# Designing a nanobody against a MazG domain protein

The target was the MazG nucleotide pyrophosphohydrolase domain-containing protein from Anaerocolumna aminovalerica.

Target sequence: MEKLKEIIKNVIDGIEVTTNLFYQQKNQEGFTELEGIIYLLNNMTNRVSELELEGNHVNIDIVKVNQILTDAMNALENLDTILLSDILNYELKEVLIEYQDSIL

Starting nanobody, numbered sequentially: QVQLVESGGGLVQPGGSLRLSCAASGIIDEILITGWYRQAPGKQRELVARSLFGIPLNYADSVKGRFTISRDNDKSTVYLQMNSLKPEDTAVYYCNIIIQRSDDDPPSSSWGQGTQVTVSS

A model of the two together, with the target as the first chain:
């Protein structure tokens, strides 16, 4: 649980950095930060699976996260870094903040 | 200018396997998305598999459990391992990449010319 909380905090912080870079059209730095976020999200998914196999319930909607990531990939395939950033800021970050708030 | 060279297609019997390769060359800062698409005669092109920064995220329902997207360690070659092939997998398979450009321009898309896969008894 503590490692999962740290991963999620780092994703949320990373989204804020990444999207600010894309909004400023600093695409090279933005994609470097985005790669870090994607690897952290992969680690999050693995950690959730491990915890649930151990009998712990993790209140993160992974199906919704995966759909949001699919929408983000669609935006990127349309070469639209602004829509990508809006998806990260207003969809992905909100799901993760909701989880953070639920464990206080 | 990025060029994609696909290989590994061919004729195979049902139940067989093929591995498609897509080698990227030219000026590439970073590959963001790699995708495999296919188009059968008279049909629209469809997504088969794609990955983001090398992490597979999407497979078509019709290929789940049979196909695997991957890449080699140097990120210059992308693969599609196709197992348990069926006649309905017959199509031209296309590699697509979305690349980052070094000058902060928007990302760009590149397509290969396609490789034929035919699954027939």
């Amino acid at each position: 649980m503590e490692k999962l909380k740290e991963i999620i905090k780092n994703v949320i912080d990373g989204i804020e950095v990444t999207t600010n870079l894309f909004y400023q059209q600093k695409n090279q730095e933005g994609f470097t930060e985005l790669e870090g976020i994607i690897y952290l999200l992969n680690n999050m998914t693995n950690r959730v699976s491990e915890l649930e196999l151990e009998g712990n319930h993790v209140n993160i909607d992974i199906v919704k996260v995966n759909q949001i990531l699919t929408d983000a990939m669609n935006a990127l395939e349309n070469l639209d870094t602004i829509l990508l950033s809006d998806i990260l800021n207003y969809e992905l970050k909100e799901v993760l903040i909701e989880y953070q708030d639920s464990i206080l | 200018q990025v060029q994609l060279v696909e290989s590994g297609g061919g004729l195979v019997q049902p139940g067989g396997s093929l591995r498609l390769s897509c080698a990227a060359s030219g000026i590439i800062d970073e590959i963001l998305i790699t995708g495999w698409y296919r188009q059968a005669p008279g049909k629209q092109r469809e997504l088969v598999a794609r990955s983001l920064f090398g992490i597979p995220l999407n497979y078509a329902d019709s290929v789940k459990g049979r196909f695997t997207i991957s890449r080699d360690n140097d990120k210059s070659t992308v693969y599609l391992q196709m197992n348990s092939l069926k006649p309905e997998d017959t199509a031209v398979y296309y590699c697509n990449i979305i690349i980052q450009r070094s000058d902060d321009d928007p990302p760009s898309s590149s397509w290969g010319q396609g490789t034929q896969v035919t699954v027939s008894s």

All structures and binding effects here were predicted by computation, not measured.

## 1. S51N, D104E, P107L

In the binder, Ser51 grazed target Met73, Asp104 touched target Lys26 and hydrogen-bonded to Asn27 and Gln28, and Pro107 rested on target Phe31, Leu79 and Thr81. The variant ranked worse than the starting design. Glu104 made no stable contact, and Leu107 missed Thr81. Glutamate's extra carbon may have displaced the acid from its backbone partners.

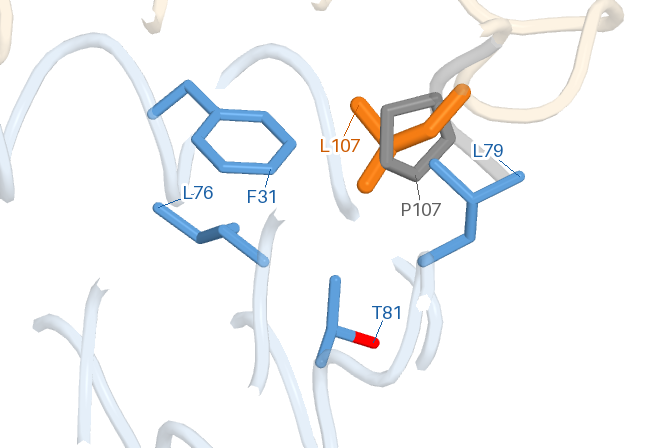
P107L near target Phe31, Leu79 and Thr81, with the old side chain gray, the new one orange and the target blue. These views use one predicted model apiece and draw its polar contacts as dashes; a bond that most other predictions lack is treated as absent in the text.

## 2. R50V, F53R, Q100Y

Binder Arg50 lay against target Met73, hydrogen-bonded to Asn74 and formed a salt bridge with Glu77. Phe53 covered target Leu34, Glu35 and Ile38, while Gln100 met target Gln28 and Phe31. A large predicted loss followed, and the binder could not be placed reliably. Valine cannot form a salt bridge, and arginine probably suited the largely nonpolar Leu34–Ile38 patch poorly.

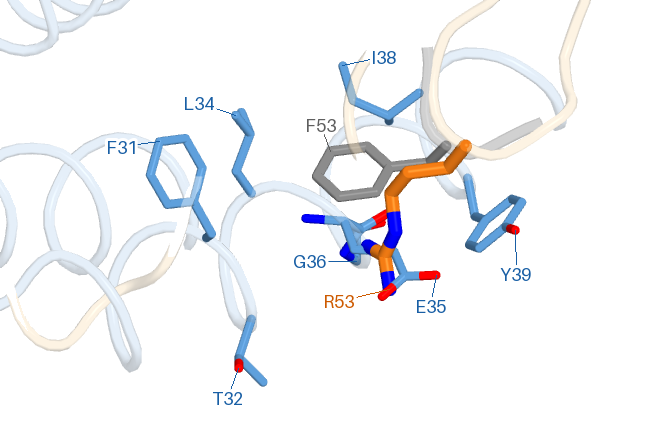
F53R overlaid on the earlier pose, near target Leu34, Glu35 and Ile38.

## 3. F53R, N58Q, I98N

Besides Phe53, this round replaced binder Asn58, which hydrogen-bonded to target Thr70, and Ile98, which touched target Glu77 and Leu79. It ranked far worse. The binder shifted, and Arg53 bonded to target Gln28, Thr32 and Glu35 while leaving Leu34 and Ile38. Gln58 lost Thr70, and Asn98 kept only Leu79. New polar bonds apparently could not repay the lost packing.

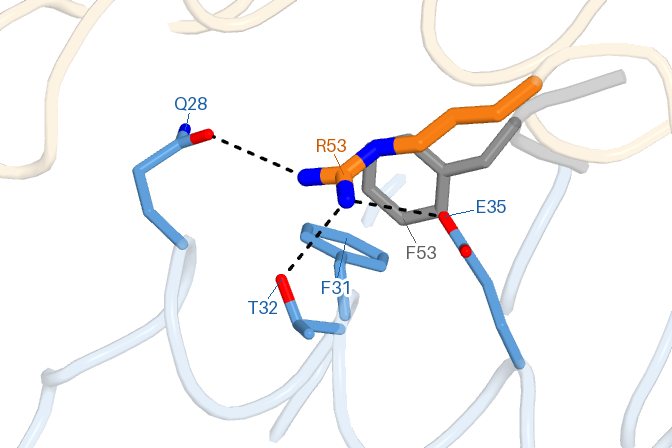
F53R with target Gln28, Phe31, Thr32 and Glu35, the old binder overlaid on the new pose.

## 4. L32N, I33V, N58S

In CDR1, binder Leu32 touched target Phe31 and Leu76, and Ile33 touched target Met73, Leu76 and Glu77. Asn58 supplied the bond to Thr70. The mutations were predicted to be strongly deleterious, and no trustworthy pose emerged. Making one hydrophobic side chain polar and shortening its neighbor plausibly left the target's nonpolar surface poorly covered.

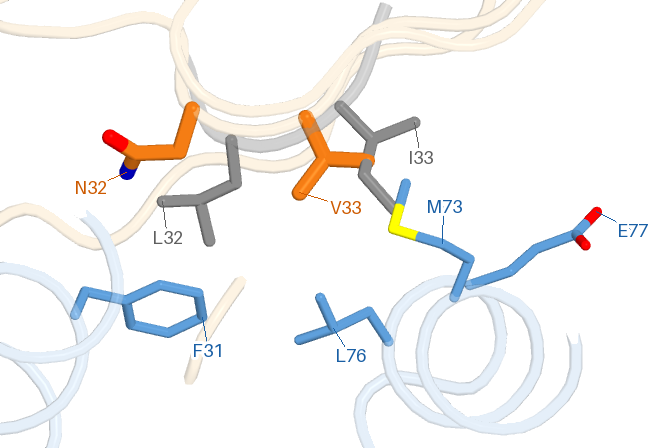
I33V and L32N near target Phe31, Met73, Leu76 and Glu77.

## 5. I33Y, F53K, P106L

Binder Ile33 and Phe53 each covered a hydrophobic patch, whereas Pro106 only brushed target Asn27. The result was far inferior by the score. The binder docked differently, with Tyr33 near target Glu33, Leu106 against target Lys3, Asn43 and Arg47, and Lys53 without a lasting partner. Disturbing both patches probably undid the original fit.

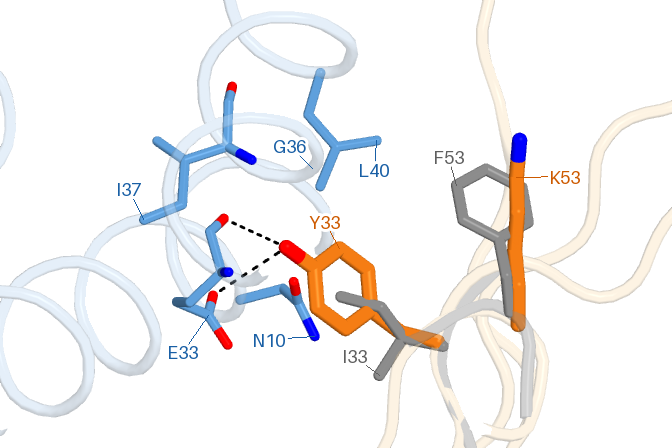
I33Y and F53K with target Glu33, Gly36, Ile37 and Leu40, the old binder overlaid on the new pose.

## 6. F53W, P107G, S109G

Binder Phe53 sat on target Leu34, Glu35 and Ile38, Pro107 spanned target Phe31, Leu79 and Thr81, and Ser109 skimmed Leu79. The changes were predicted to destabilize the complex greatly. Trp53 kept the old contacts and added Phe31, but Gly107 barely reached Leu79, and binder Tyr37 lost its hydrogen bond to target Glu77. Two glycines may have loosened CDR3 while stripping away its packing.

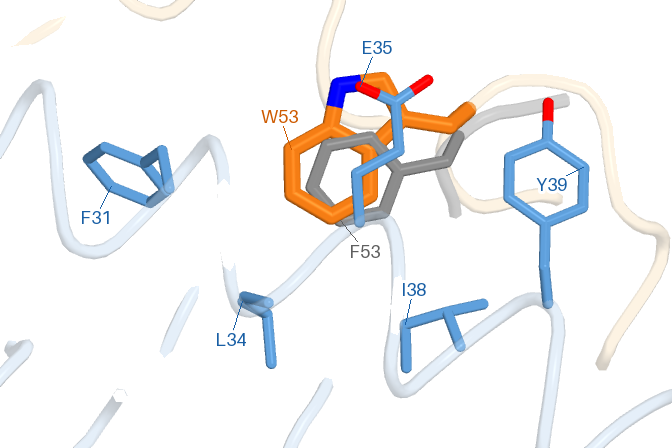
F53W among target Phe31, Leu34, Glu35, Ile38 and Tyr39.

## 7. L32Y, I33L, S51L

Binder Leu32 and Ile33 shared target Leu76, and Ser51 lay at the edge of target Met73. This combination ranked worse. Tyr32 retained only target Phe31, Leu33 only Leu76, and Leu51 had no consistent contact. All three replacements offered nonpolar surface, which suggests that shape mattered as well as hydrophobicity.

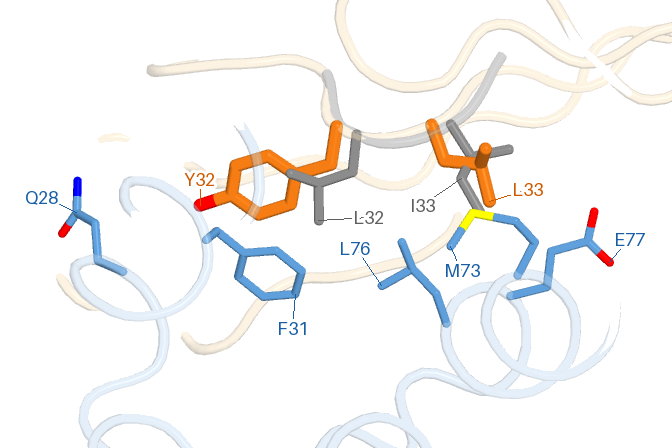
I33L and L32Y near target Phe31, Met73, Leu76 and Glu77.

## 8. L52V, F53R

Binder Leu52 bridged target Ile38 and Met73, with Phe53 also leaning on Ile38. The predicted loss was large, and the placement was uncertain. A shorter side chain beside a charged one likely weakened the hydrophobic center of CDR2.

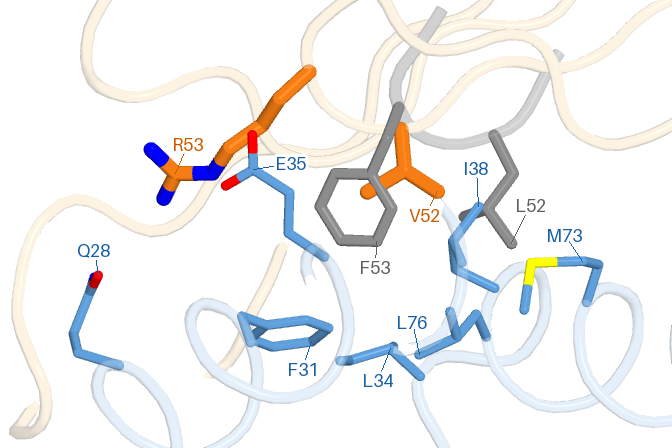
F53R and L52V near target Leu34, Glu35, Ile38 and Met73.

## 9. L32I, I55L, N58E

Binder Leu32 touched target Phe31 and Leu76, Ile55 lay along target Ile38, Tyr39 and Asn42, and Asn58 bonded to target Thr70. The variant ranked better and became the current lead, carrying all three mutations forward. Leu55 kept the same partners, Ile32 kept only Phe31, and Glu58 merely grazed Thr70 and target Met73. These contacts did not explain the gain.

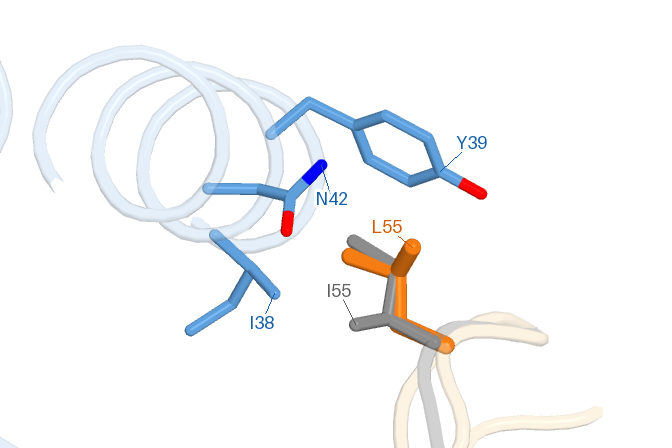
I55L beside target Ile38, Tyr39 and Asn42.

## 10. L52N, F53Y, S108Y

Binder Leu52 and Phe53 jointly covered target Ile38, while Ser108 hardly reached target Leu79. Against the current lead, the prediction was strongly deleterious, with no dependable pose. An amide and a hydroxyl may have been costly to bury, since polar groups give up water on binding and need replacement partners.

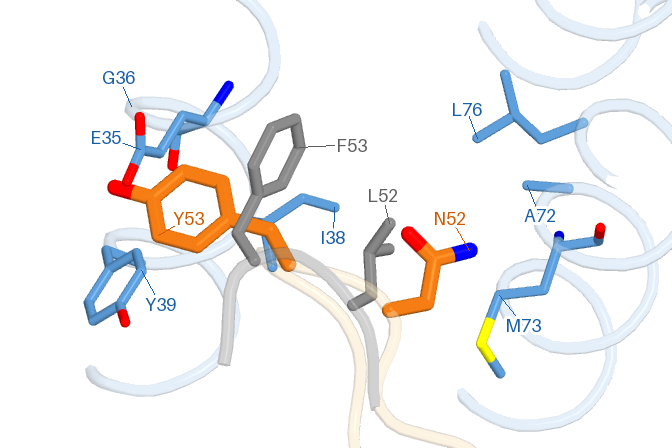
F53Y and L52N overlaid on the earlier pose, near target Glu35, Ile38 and Met73.

## 11. P56F, S108E

Binder Pro56 had no regular target contact, and Ser108 only skimmed target Leu79. The pair was predicted to stabilize the complex, and both mutations joined the current lead. Phe56 lay against target Asn66, Leu69 and Met73, while Glu108 stayed peripheral. Binder Glu58 gained a hydrogen bond to target Thr70, although Phe53 lost its backbone bond to target Tyr39. The ring's added coverage was the likeliest cause, but it was not tested alone.

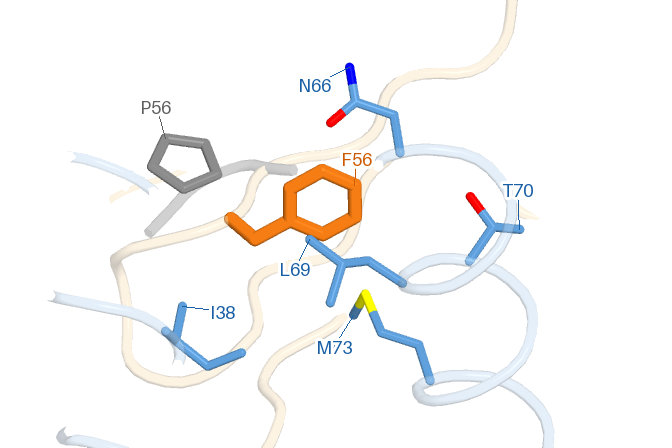
P56F with target Asn66, Leu69 and Met73, the old binder overlaid on the new pose.

## 12. L52N, F53Y

Binder Leu52 still joined target Ile38 to Met73, and Phe53 still covered target Leu34, Glu35 and Ile38. The variant ranked far worse. Asn52 kept only Met73, while Tyr53 touched Glu35 and bonded to the backbone of target Phe31. Neither reached Ile38, supporting the inference that it needed a nonpolar cover.

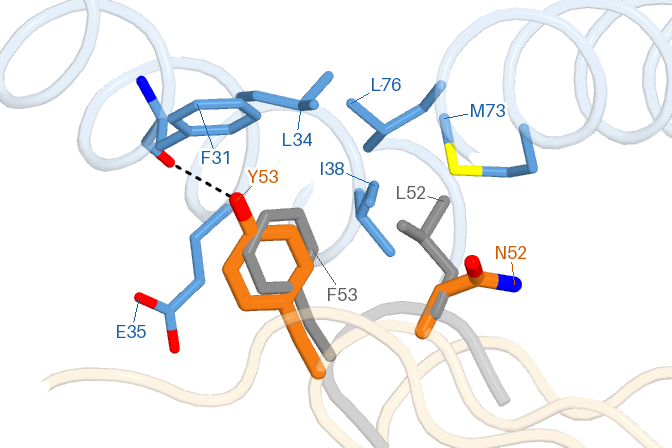
F53Y and L52N near target Phe31, Glu35, Ile38 and Met73.

## 13. F53K, E58Y, Q100Y

Binder Phe53 occupied the patch around target Leu34, Glu58 bonded to target Thr70, and Gln100 touched target Gln28 and Phe31. A large predicted loss resulted, and the model found no convincing placement. Every variant with a positive charge at position 53 had fared badly, hinting that nearby target Glu35 could not compensate, though other mutations always came along.

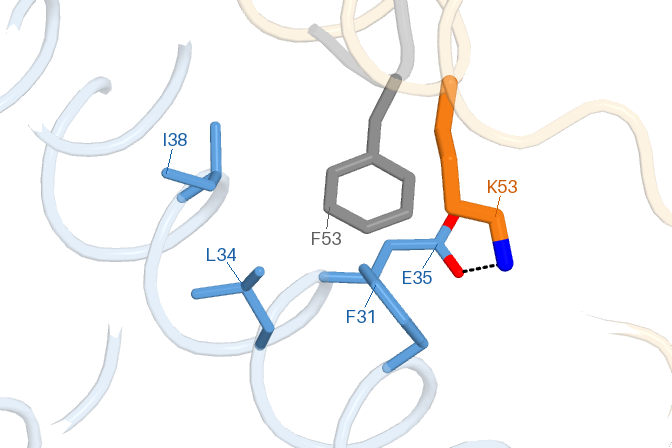
F53K near target Phe31, Leu34, Glu35 and Ile38.

## 14. E30M, R50Y, S51L

Binder Glu30 sat near the like charge of target Glu35, Arg50 bonded to target Asn74 and Glu77, and Ser51 grazed target Met73. By the score, this variant was far inferior. Met30 found target Phe31 and Thr32, but Tyr50 kept only Met73, and Leu51 had no stable partner. Losing arginine's bonds probably outweighed any relief of repulsion.

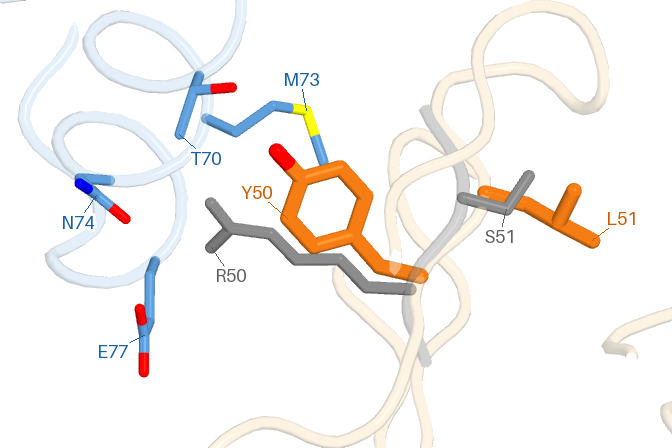
R50Y and S51L near target Thr70, Met73, Asn74 and Glu77.

## 15. F53L, P106R

Binder Phe53 rested on target Leu34, Glu35 and Ile38, and Pro106 barely met target Asn27. The pair was predicted to be about neutral and was not kept. Leu53 held Leu34 and Glu35, while Arg106 stayed marginal. Position 53 therefore seemed to need hydrophobic character more than an aromatic ring.

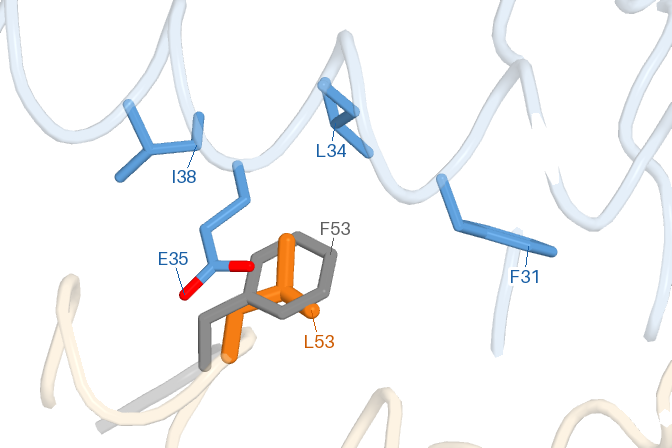
F53L near target Phe31, Leu34, Glu35 and Ile38.

## 16. Q100L, D105N

Binder Gln100 touched target Gln28 and Phe31, and the backbone of Asp105 bonded to target Asn27. The ranking hardly moved, so the current lead stood. Leu100 traded Phe31 for Asn27, and binder Asp29 gained a bond to Gln28. Asn105 preserved the old bond, presumably because it came from the main chain.

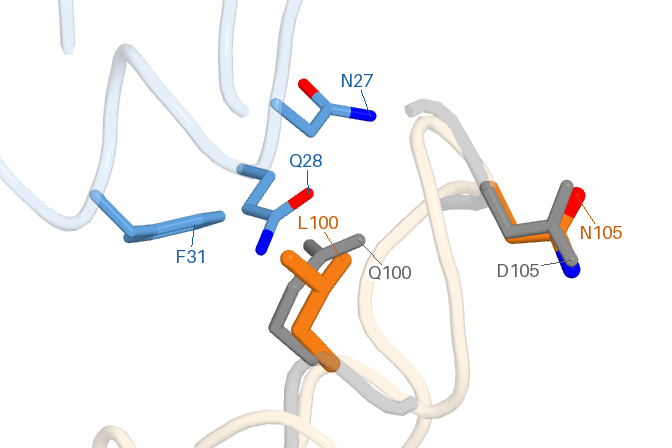
Q100L and D105N near target Asn27, Gln28 and Phe31.

## 17. I99Y, Q100L, P107I

Binder Ile99 had no persistent target contact, Gln100 met target Gln28 and Phe31, and Pro107 covered target Phe31, Leu79 and Thr81. A predicted gain brought all three mutations into the current lead. Tyr99 remained off the interface, Leu100 touched target Asn27 and Gln28, and Ile107 kept all of proline's partners. Binder Asp29 and the backbone of Asp103 gained bonds to Gln28. CDR3 may have settled more snugly, though no single mutation could be credited.

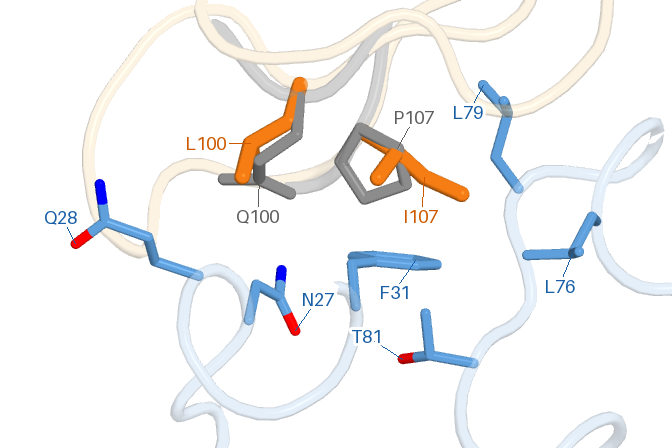
P107I and Q100L near target Asn27, Gln28, Phe31, Leu79 and Thr81.

## 18. L55I, I98R

Binder Leu55 lay on target Ile38 and Tyr39, with a backbone bond to Asn42, and Ile98 touched target Glu77 and Leu79. The variant ranked worse. Ile55 kept the same neighbors without that bond. Arg98 bonded to the backbone of Glu77 but formed no salt bridge and left Leu79, probably a poor trade.

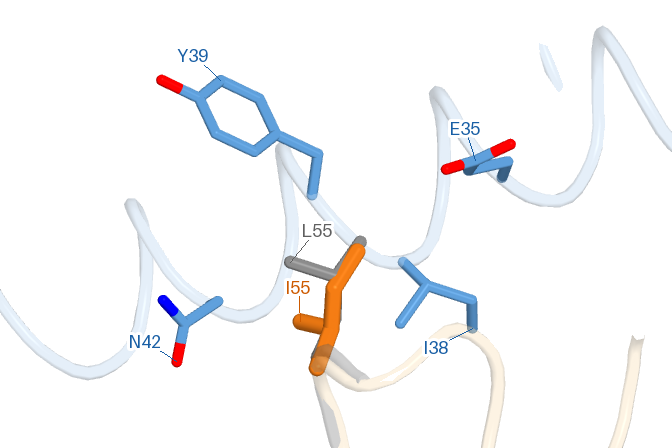
L55I near target Glu35, Ile38, Tyr39 and Asn42.

## What the target wants from a binder

The best design came from round 17 and ranked far better than the start, with a confidently predicted interface. It carried L32I, I55L, P56F, N58E, I99Y, Q100L, P107I and S108E.

Final sequence: QVQLVESGGGLVQPGGSLRLSCAASGIIDEIIITGWYRQAPGKQRELVARSLFGLFLEYADSVKGRFTISRDNDKSTVYLQMNSLKPEDTAVYYCNIIYLRSDDDPIESSWGQGTQVTVSS

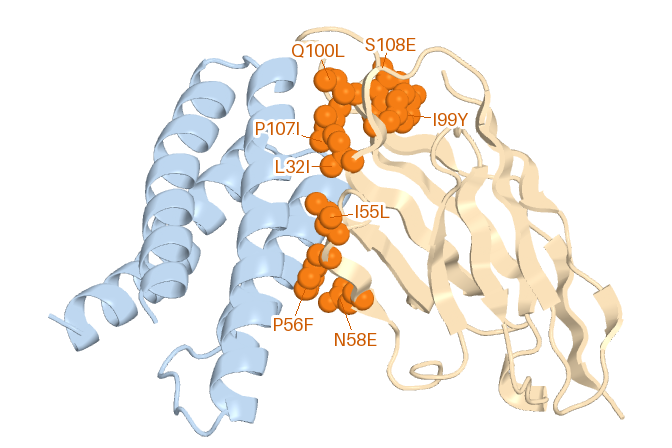
The final complex, with the target pale blue, the binder pale orange and the changed side chains as orange spheres.

Most mutations were tested in groups, so single-position lessons remain inferences. The predictions favor hydrophobic CDR2 side chains over target Leu34, Ile38, Leu69 and Met73: leucine at binder positions 52 and 55, phenylalanine or leucine at 53, and phenylalanine at 56. They also favor isoleucine at 32, 33, 98 and 107, covering target Phe31, Leu76 and Leu79.

Around this core, they favor keeping specific polar pairs: binder Arg50 with target Asn74 and Glu77, Tyr37 with Glu77, Glu58 with Thr70, and Asp104 with the backbone of Asn27 and Gln28. They disfavor polar or charged groups at 52, 53 and 98, larger residues at 51, glycines at 107 and 109, and replacing Ile33 or Arg50.